Researcher: A tyrosine sits at the centre of this site on a HEPN domain-containing protein, surrounded by side chains from both helices of a 68-residue minibinder.

The target sequence is: MRPLRNFEEFIKEGIVKKQRADPSRAASLIEEAEKRKAFLKKIHDKIGVNNENANYFVEAAYDVFMELIRAKLFMSGFNISGLSAHEAEISYLRKLDFSESEVRFANDLRYFRNGIKYYGKGLDAEFANKALDFLDVTYPKLKKILKINPKKIE

The starting binder is: MSRRRRDDDDDDDDDKEEFERQVDELAEDNIPGAAELTQEEKFERVWAILYGAHSRGALEDIRRERER

Predicted starting complex, target first:
């Protein structure tokens, strides 16, 4: 498996551009992500995960996770656009001290989420539980990162 | 019109084109003879490879923790 490109490569390509930090937009995304996660937990507690609803849980877990990453990007003053924008967002995890296994899992979630969207693919409850576990393990780290004043990413 | 054009055109086109390129890249890296496959075949085989890796990895982690 070829490793993801580094965030700096996307800066050189013009996919990532430095902009004025937008902490107001970041705060809105954080609030939205917290509401989504609370609702996701409520649904999980009430009806559980099964093969019929697995896709919803995978998509929701990925979306909550990435919403916090985007909040950090806004807080740090990065704009990401263009053809590799989503790959660039995943590469930013390395700047946030995520391990290579966490970066790989997040990128594989991107693949699976897009497979659901574009190919009508179905996941099962086993994988949905892994996606939920990933969100639960990483969420406290992201909240801690987002409560610290942003520093420039070199 | 309830923002359908903006939601569908910009997000779907960029996201889909990026995804299809990822499918091509992963297939080339992991599947002998990938050039002979249709895009759907590339997608499905890459899906199976990634899914199998996560199933195996989860079992190995559980076994290691229980051996302690």

How do they fit together?

Modeller: All structures and binding outcomes here are computed predictions, not measurements. That tyrosine is target Tyr111. Binder Phe19, Gln22, Val23 and Leu26 meet it from helix 1, and Phe43, Val46, Trp47 and Leu50 from helix 2. Around this core, acidic binder residues pair with target arginines and lysines. Each trial edits the best binder so far, called the template.

Researcher: True or false: Leu59Tyr would boost the binder's affinity.

Modeller: True, predicted affinity goes up, and the edit is kept. In the loop after helix 2, leucine has no lasting contact, whereas tyrosine rests against target Lys130. Binder Glu18 loses a hydrogen bond to target His86. An aromatic ring can cover a lysine's hydrocarbon stem, though that contact alone may not explain the gain.

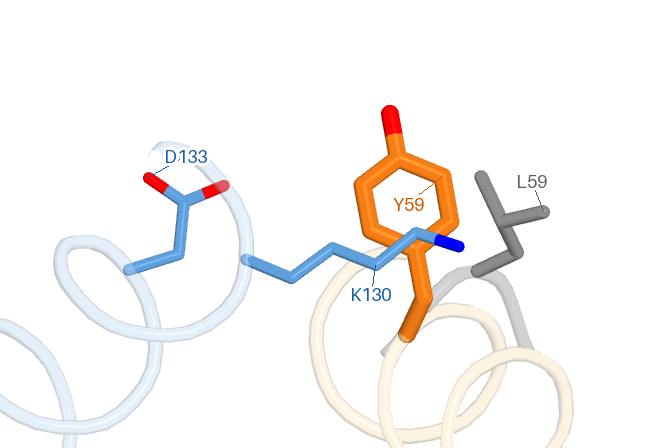
Leu59Tyr is shown near target Lys130 and Asp133, with the old binder laid onto the new pose, the old side chain gray, the new one orange and target residues blue. In every panel, a dashed line is a polar contact in that particular model; the description keeps to bonds found in a majority of the models.

Researcher: Is His54Gln better, worse or the same as the template?

Modeller: About the same in predicted binding, so histidine stays. On helix 2, it lies against target Phe105 and Asp108. Glutamine touches target Phe105, Phe112 and Phe127 and hydrogen-bonds to Asp108, while binder Tyr59 gains a hydrogen bond to target Asp133. Either polar side chain seems to suit this border between aromatic rings and an acid.

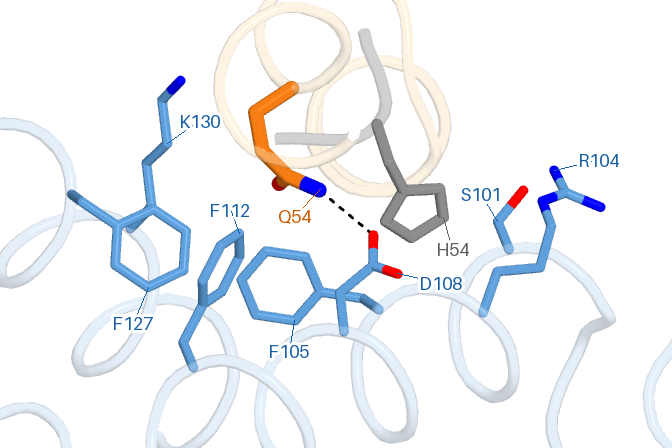
His54Gln is shown with target Phe105, Asp108, Phe112 and Phe127.

Researcher: Is Leu50Trp an improvement or a regression?

Modeller: A predicted regression, so leucine stays. From helix 2, it fits against target Asp108, Tyr111 and Phe112. Tryptophan keeps those partners and adds target Met1, but binder Phe19 loses touch with target Gly115. The larger ring may crowd a space that leucine already fills, disturbing the core.

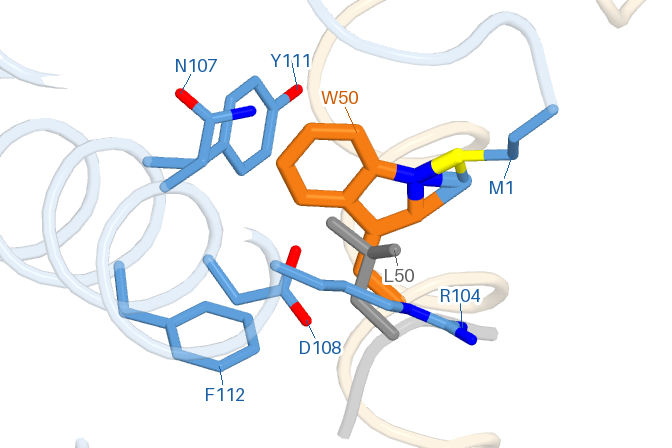
Leu50Trp is shown with target Met1, Asp108, Tyr111 and Phe112.

Researcher: Which direction does binding move with Tyr51Leu and Ile62Val together?

Modeller: Upward in the prediction, and both enter the template. On helix 2, Leu51 keeps tyrosine's packing against target Phe112, Leu123 and Phe127 but gives up its hydrogen bond to target Asp124. Loop position 62 has no stable contact before or after. Leucine may suit that hydrophobic patch better, but neither edit can be credited separately.

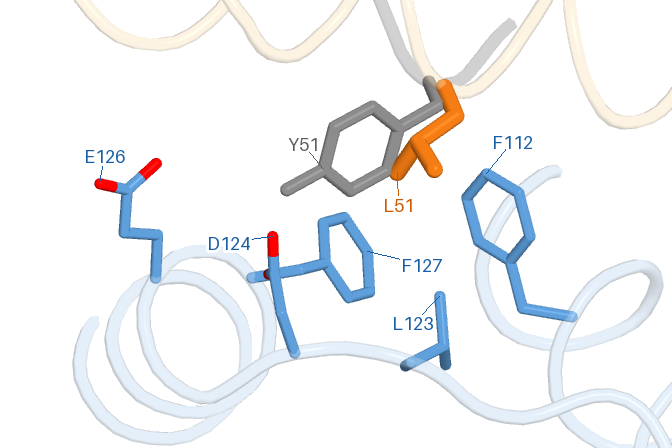
Tyr51Leu is shown with target Phe112, Leu123, Asp124 and Phe127.

Researcher: True or false: Glu18His would raise affinity.

Modeller: False; computed affinity goes down, and glutamate stays. This helix 1 residue forms a salt bridge with target Arg110 and hydrogen-bonds to the backbone of target Ala85, His86 and Glu87. Histidine loses those links, though it still touches target Leu83 and Ser84 and bonds to the Leu83 backbone. A carboxylate probably fits because the start of a helix exposes backbone NH groups, here with a positive charge nearby.

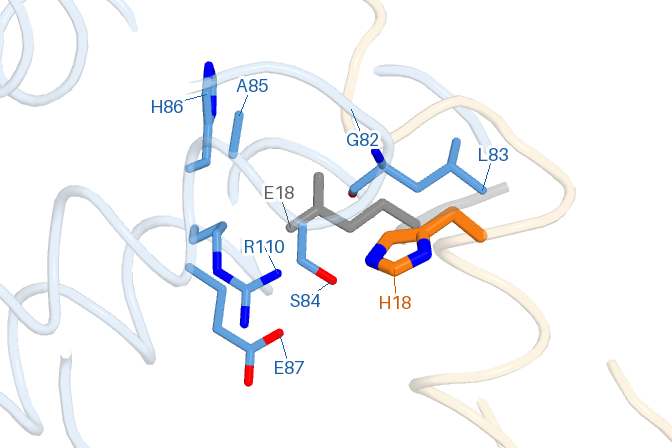
Glu18His is shown with target Leu83 through Glu87 and Arg110.

Researcher: Does His54Asn bind better, worse or the same?

Modeller: The same, as modelled, and it is not adopted. Asparagine preserves histidine's hydrogen bonds to target Asp108 and the Lys130 backbone, and still touches Phe105 and Phe127, but no longer Phe112. Together with the glutamine result, this suggests that the position can do without a ring when a polar group remains.

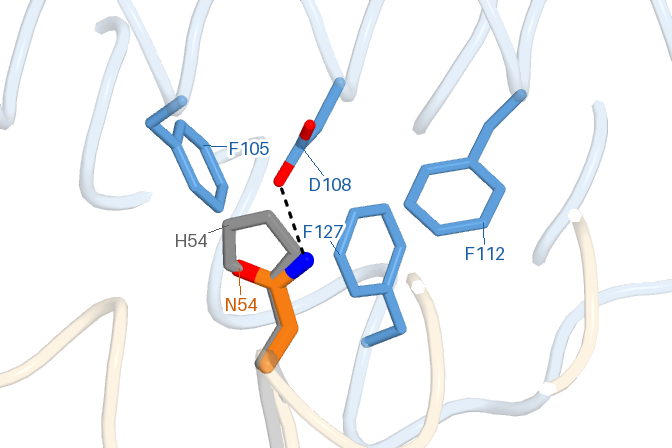
His54Asn is shown with target Phe105, Asp108, Phe112 and Phe127.

Researcher: For binding, is Ala53Arg a step forward or back?

Modeller: Neither; it is predicted to perform on par, so alanine remains. Alanine on helix 2 makes no persistent contact, while arginine reaches target Met1 and forms a salt bridge with target Asp108. The cost of ordering a flexible side chain and removing its water may cancel the attraction.

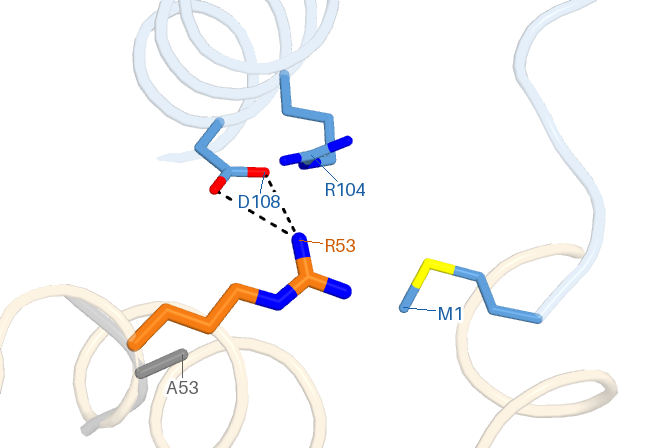
Ala53Arg is shown with target Met1, Arg104 and Asp108.

Researcher: Which way does Asp14Leu move binding?

Modeller: Nowhere; predicted binding stays flat, and the template stands. On helix 1, aspartate touches target Leu83, and leucine touches neighbouring Gly82 instead. Trading one peripheral loop contact for another probably buries little extra surface.

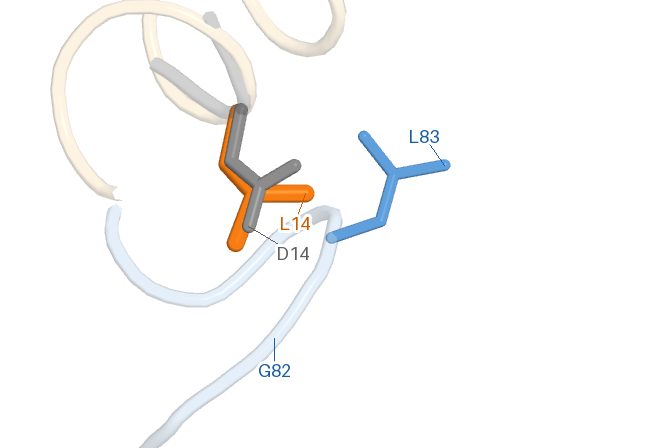
Asp14Leu is shown with target Gly82 and Leu83.

Researcher: True or false: Asp15Gln would strengthen binding.

Modeller: False; expected affinity stays level, and aspartate is retained. Both helix 1 side chains lie against target His86, but glutamine also hydrogen-bonds to target His86, Asn114 and Tyr118. These bonds may simply replace ones made with water, leaving little net benefit.

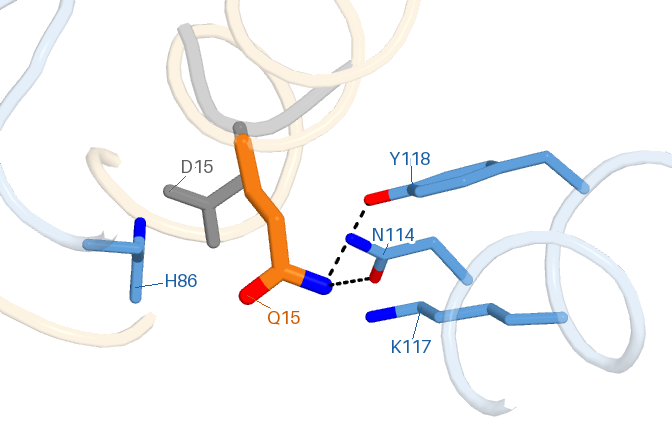
Asp15Gln is shown with target His86, Asn114, Lys117 and Tyr118.

Researcher: Is Tyr59Asn better, worse or the same?

Modeller: The same by prediction, so tyrosine stays. In this template it only grazes target Lys130, and asparagine finds no regular partner. That weakens the idea that Lys130 packing drives the earlier gain. Removing leucine from the loop might matter instead, but the contacts do not settle it.

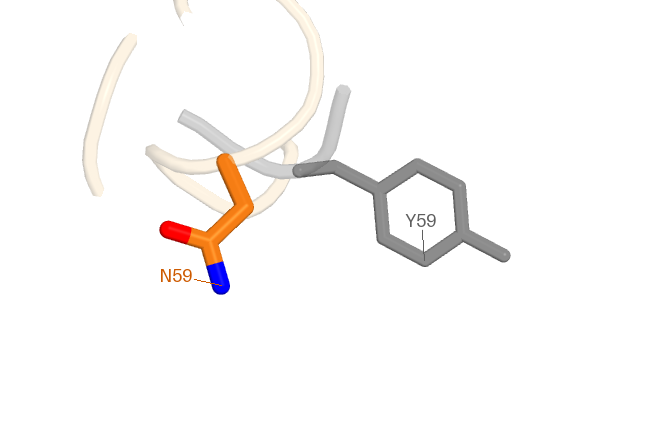
Tyr59Asn is shown with the old binder laid onto the new pose and no target residue close enough to draw.

Researcher: Is Arg63Tyr an improvement or a regression over the template?

Modeller: A predicted improvement, and it is carried forward. Arginine in this binder loop has no settled contact, whereas tyrosine lies against target Phe105, Lys130 and Asp133. Binder Val62 also comes to rest on target Glu102 and Phe134. The ring plausibly anchors the loop on a partly aromatic surface, extending the interface.

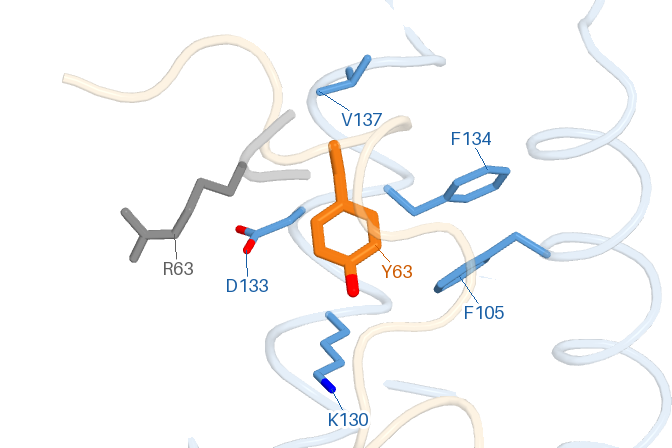
Arg63Tyr is shown with target Phe105, Lys130, Asp133 and Phe134, with the old binder laid onto the new pose.

Researcher: Where does binding go with Asp61Asn?

Modeller: It stays flat in the model, and the edit is dropped. The loop aspartate only brushes target Ser101, and asparagine holds no contact, so the charge here seems to matter little. Binder Val62 adds packing against target Phe105 without changing the outcome.

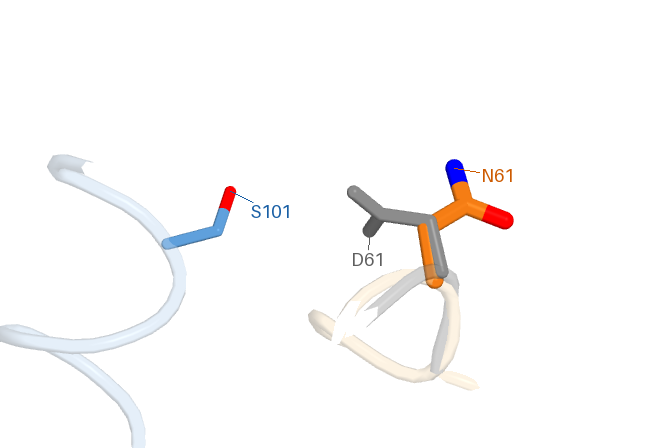
Asp61Asn is shown with target Ser101.

Researcher: True or false: Asn30Phe would increase affinity.

Modeller: False; predicted affinity holds level, so asparagine stays. On helix 1 it scarcely reaches target Met1, while phenylalanine packs against it. Elsewhere, binder Asp12 gains a salt bridge to target Arg70, but binder Asp13 approaches the like charge of target Asp63. A chain end may be too mobile to reward the added ring.

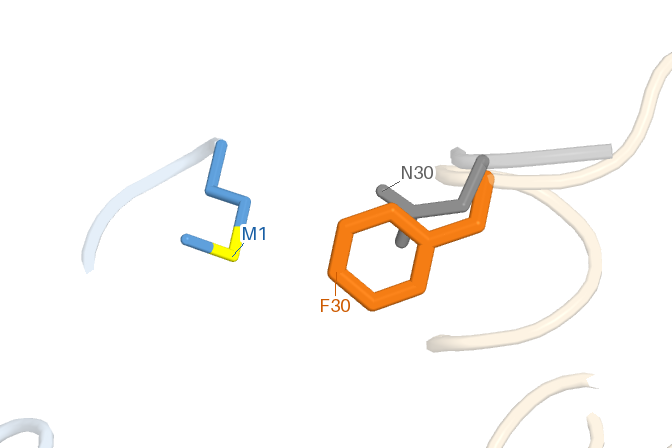
Asn30Phe is shown with target Met1.

Researcher: With Met1Tyr and Glu18Phe, is the binder better, worse or the same?

Modeller: Worse in predicted binding, and neither edit is kept. Binder position 1 has no sustained contact either way. Phe18 touches target Leu83, Ser84 and Glu87 but loses the Arg110 salt bridge and the backbone hydrogen bonds to His86 and Glu87. The edits are not separated here, although Glu18His also points to the missing carboxylate as the likely cause.

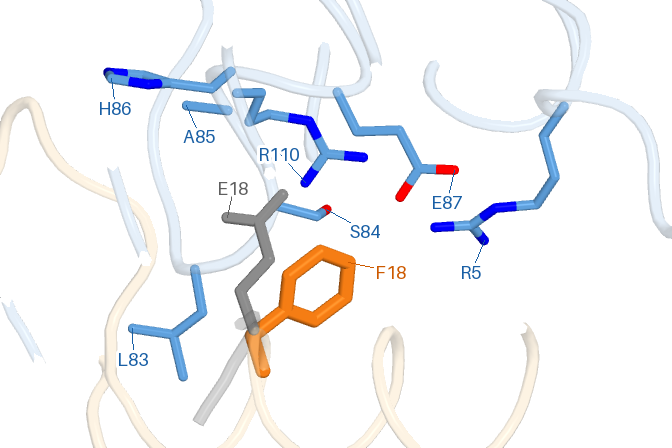
Glu18Phe is shown with target Leu83 through Glu87 and Arg110.

Researcher: Are Asp29His and Phe43Tyr together an improvement or a regression?

Modeller: A computed regression, so both are discarded. On helix 1, His29 still touches target Arg2 but loses aspartate's salt bridge and backbone hydrogen bond to it. On helix 2, Tyr43 retains phenylalanine's contacts with target Tyr111, Gly115, Tyr119 and Lys121. The cost could come from the lost charge pair, from fitting a hydroxyl into the core, or from both.

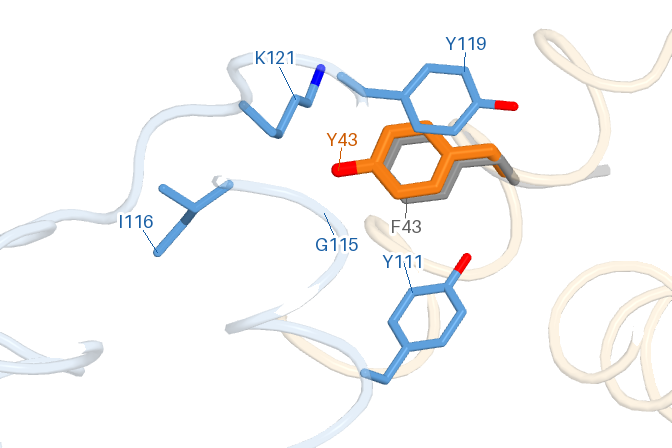
Phe43Tyr is shown with target Tyr111, Gly115, Tyr119 and Lys121.

Researcher: Which direction does Lys16Leu take binding?

Modeller: Neither up nor down in the prediction, so lysine remains. Both residues lean on target Tyr118 from helix 1, and the leucine variant adds a backbone hydrogen bond to it. Nearby, binder Asp12 gains contacts while Glu18, Phe19 and Glu20 lose some. Lysine's hydrocarbon stem may already supply the packing that leucine offers.

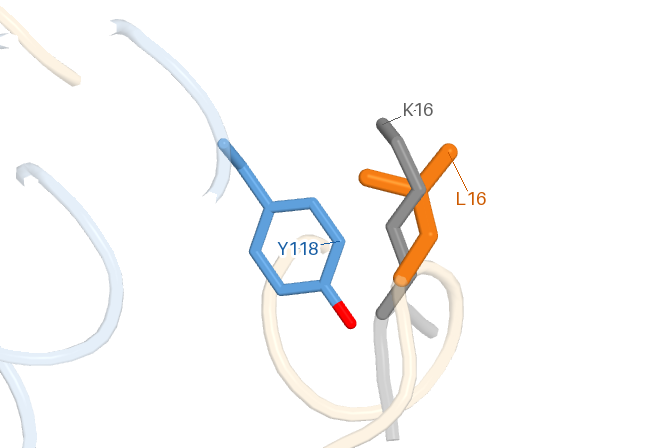
Lys16Leu is shown with target Tyr118.

Researcher: True or false: Glu20Arg would boost affinity.

Modeller: False; modelled affinity stays level, and the template is unchanged. Glutamate on helix 1 touches and hydrogen-bonds to target Tyr119, whereas arginine makes no lasting contact. Since even a charge reversal is tolerated, that bond appears to contribute little.

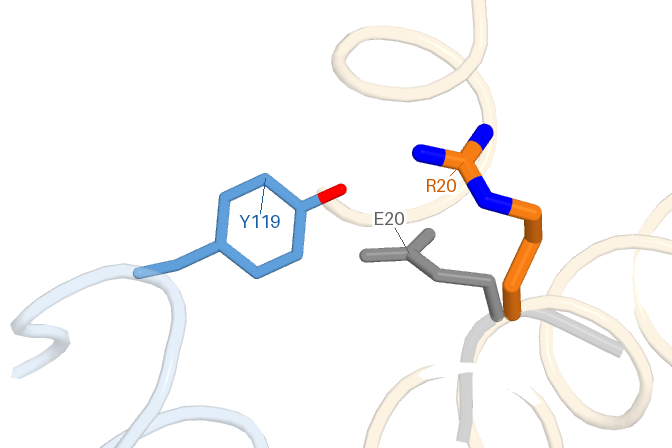
Glu20Arg is shown with target Tyr119.

Researcher: Is Gly57Asp with Asp61Ala better, worse or the same?

Modeller: Predicted to be worse, so both are left out. In the binder loop, Gly57 skims target Lys130 and Asp61 skims target Ser101, while neither replacement holds a contact. Binder Tyr59 also loses target Ser101 and Arg104, and binder Val62 loses target Phe134. Glycine permits backbone angles that most residues resist, so its removal may reshape the loop, but the alanine could also be responsible.

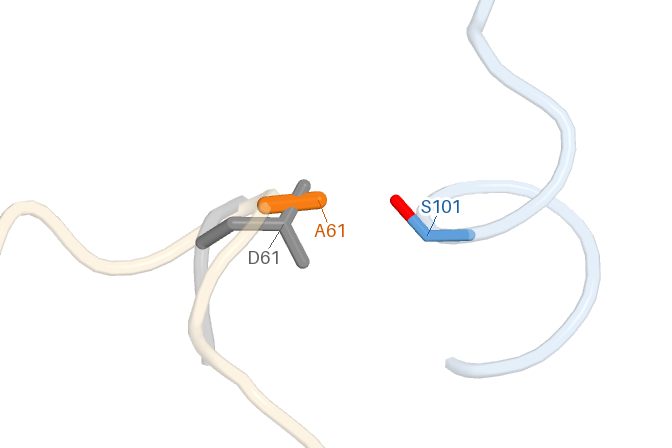
Asp61Ala is shown with target Ser101.

Researcher: Is Glu20Asp an improvement or a regression?

Modeller: Neither; predicted binding is on par, and glutamate stays. The shorter acid loses the packing and hydrogen bond with target Tyr119, while binder Lys16 gains a backbone hydrogen bond to target Tyr118. As with arginine, this position's link to Tyr119 looks dispensable.

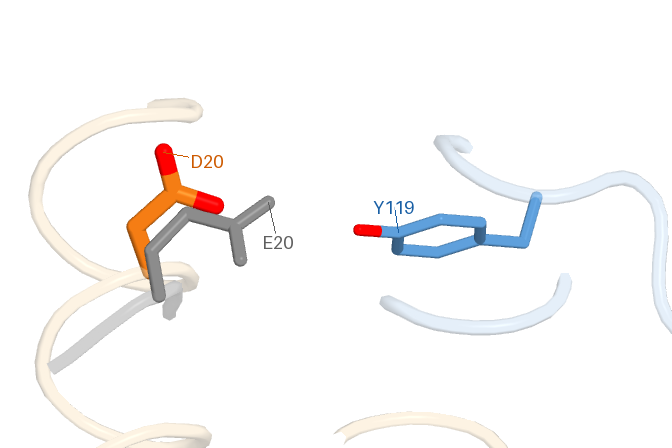
Glu20Asp is shown with target Tyr119.

Researcher: Which design is best overall?

Modeller: The one carrying Tyr51Leu, Leu59Tyr, Ile62Val and Arg63Tyr. It is predicted to bind far better than the start, with a confidently modelled interface. Its Tyr59 now lies against target Ser101, Arg104 and Phe105.

Its sequence is: MSRRRRDDDDDDDDDKEEFERQVDELAEDNIPGAAELTQEEKFERVWAILLGAHSRGAYEDVYRERER

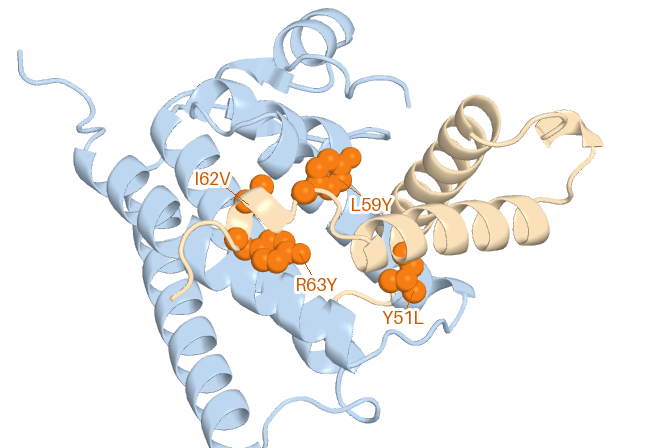
The whole final complex is shown with the target pale blue, the binder pale orange and the side chains that differ from the start as orange spheres.

Researcher: What does this target want from a binder?

Modeller: The predictions favor a hydrophobic core around target Tyr111 and Phe112, supplied by binder Phe19, Phe43, Trp47, Leu50 and Leu51, although the case for Phe19 and Trp47 rests on contacts alone. They favor a carboxylate at binder position 18, facing target Arg110 and the backbone of His86 and Glu87, and a tyrosine at position 63, against target Phe105, Lys130 and Asp133. Binder Tyr59 and Val62 fill out that loop's contact surface, while position 54 accepts histidine, glutamine or asparagine beside target Asp108.

They disfavor replacing binder Glu18 with a ring or enlarging Leu50 to tryptophan. Paired edits suggest, less firmly, keeping binder Asp29 opposite target Arg2, phenylalanine at position 43 and glycine at position 57. Extra peripheral contacts, whether polar at binder positions 15 and 53 or hydrophobic at position 30, bring no predicted gain.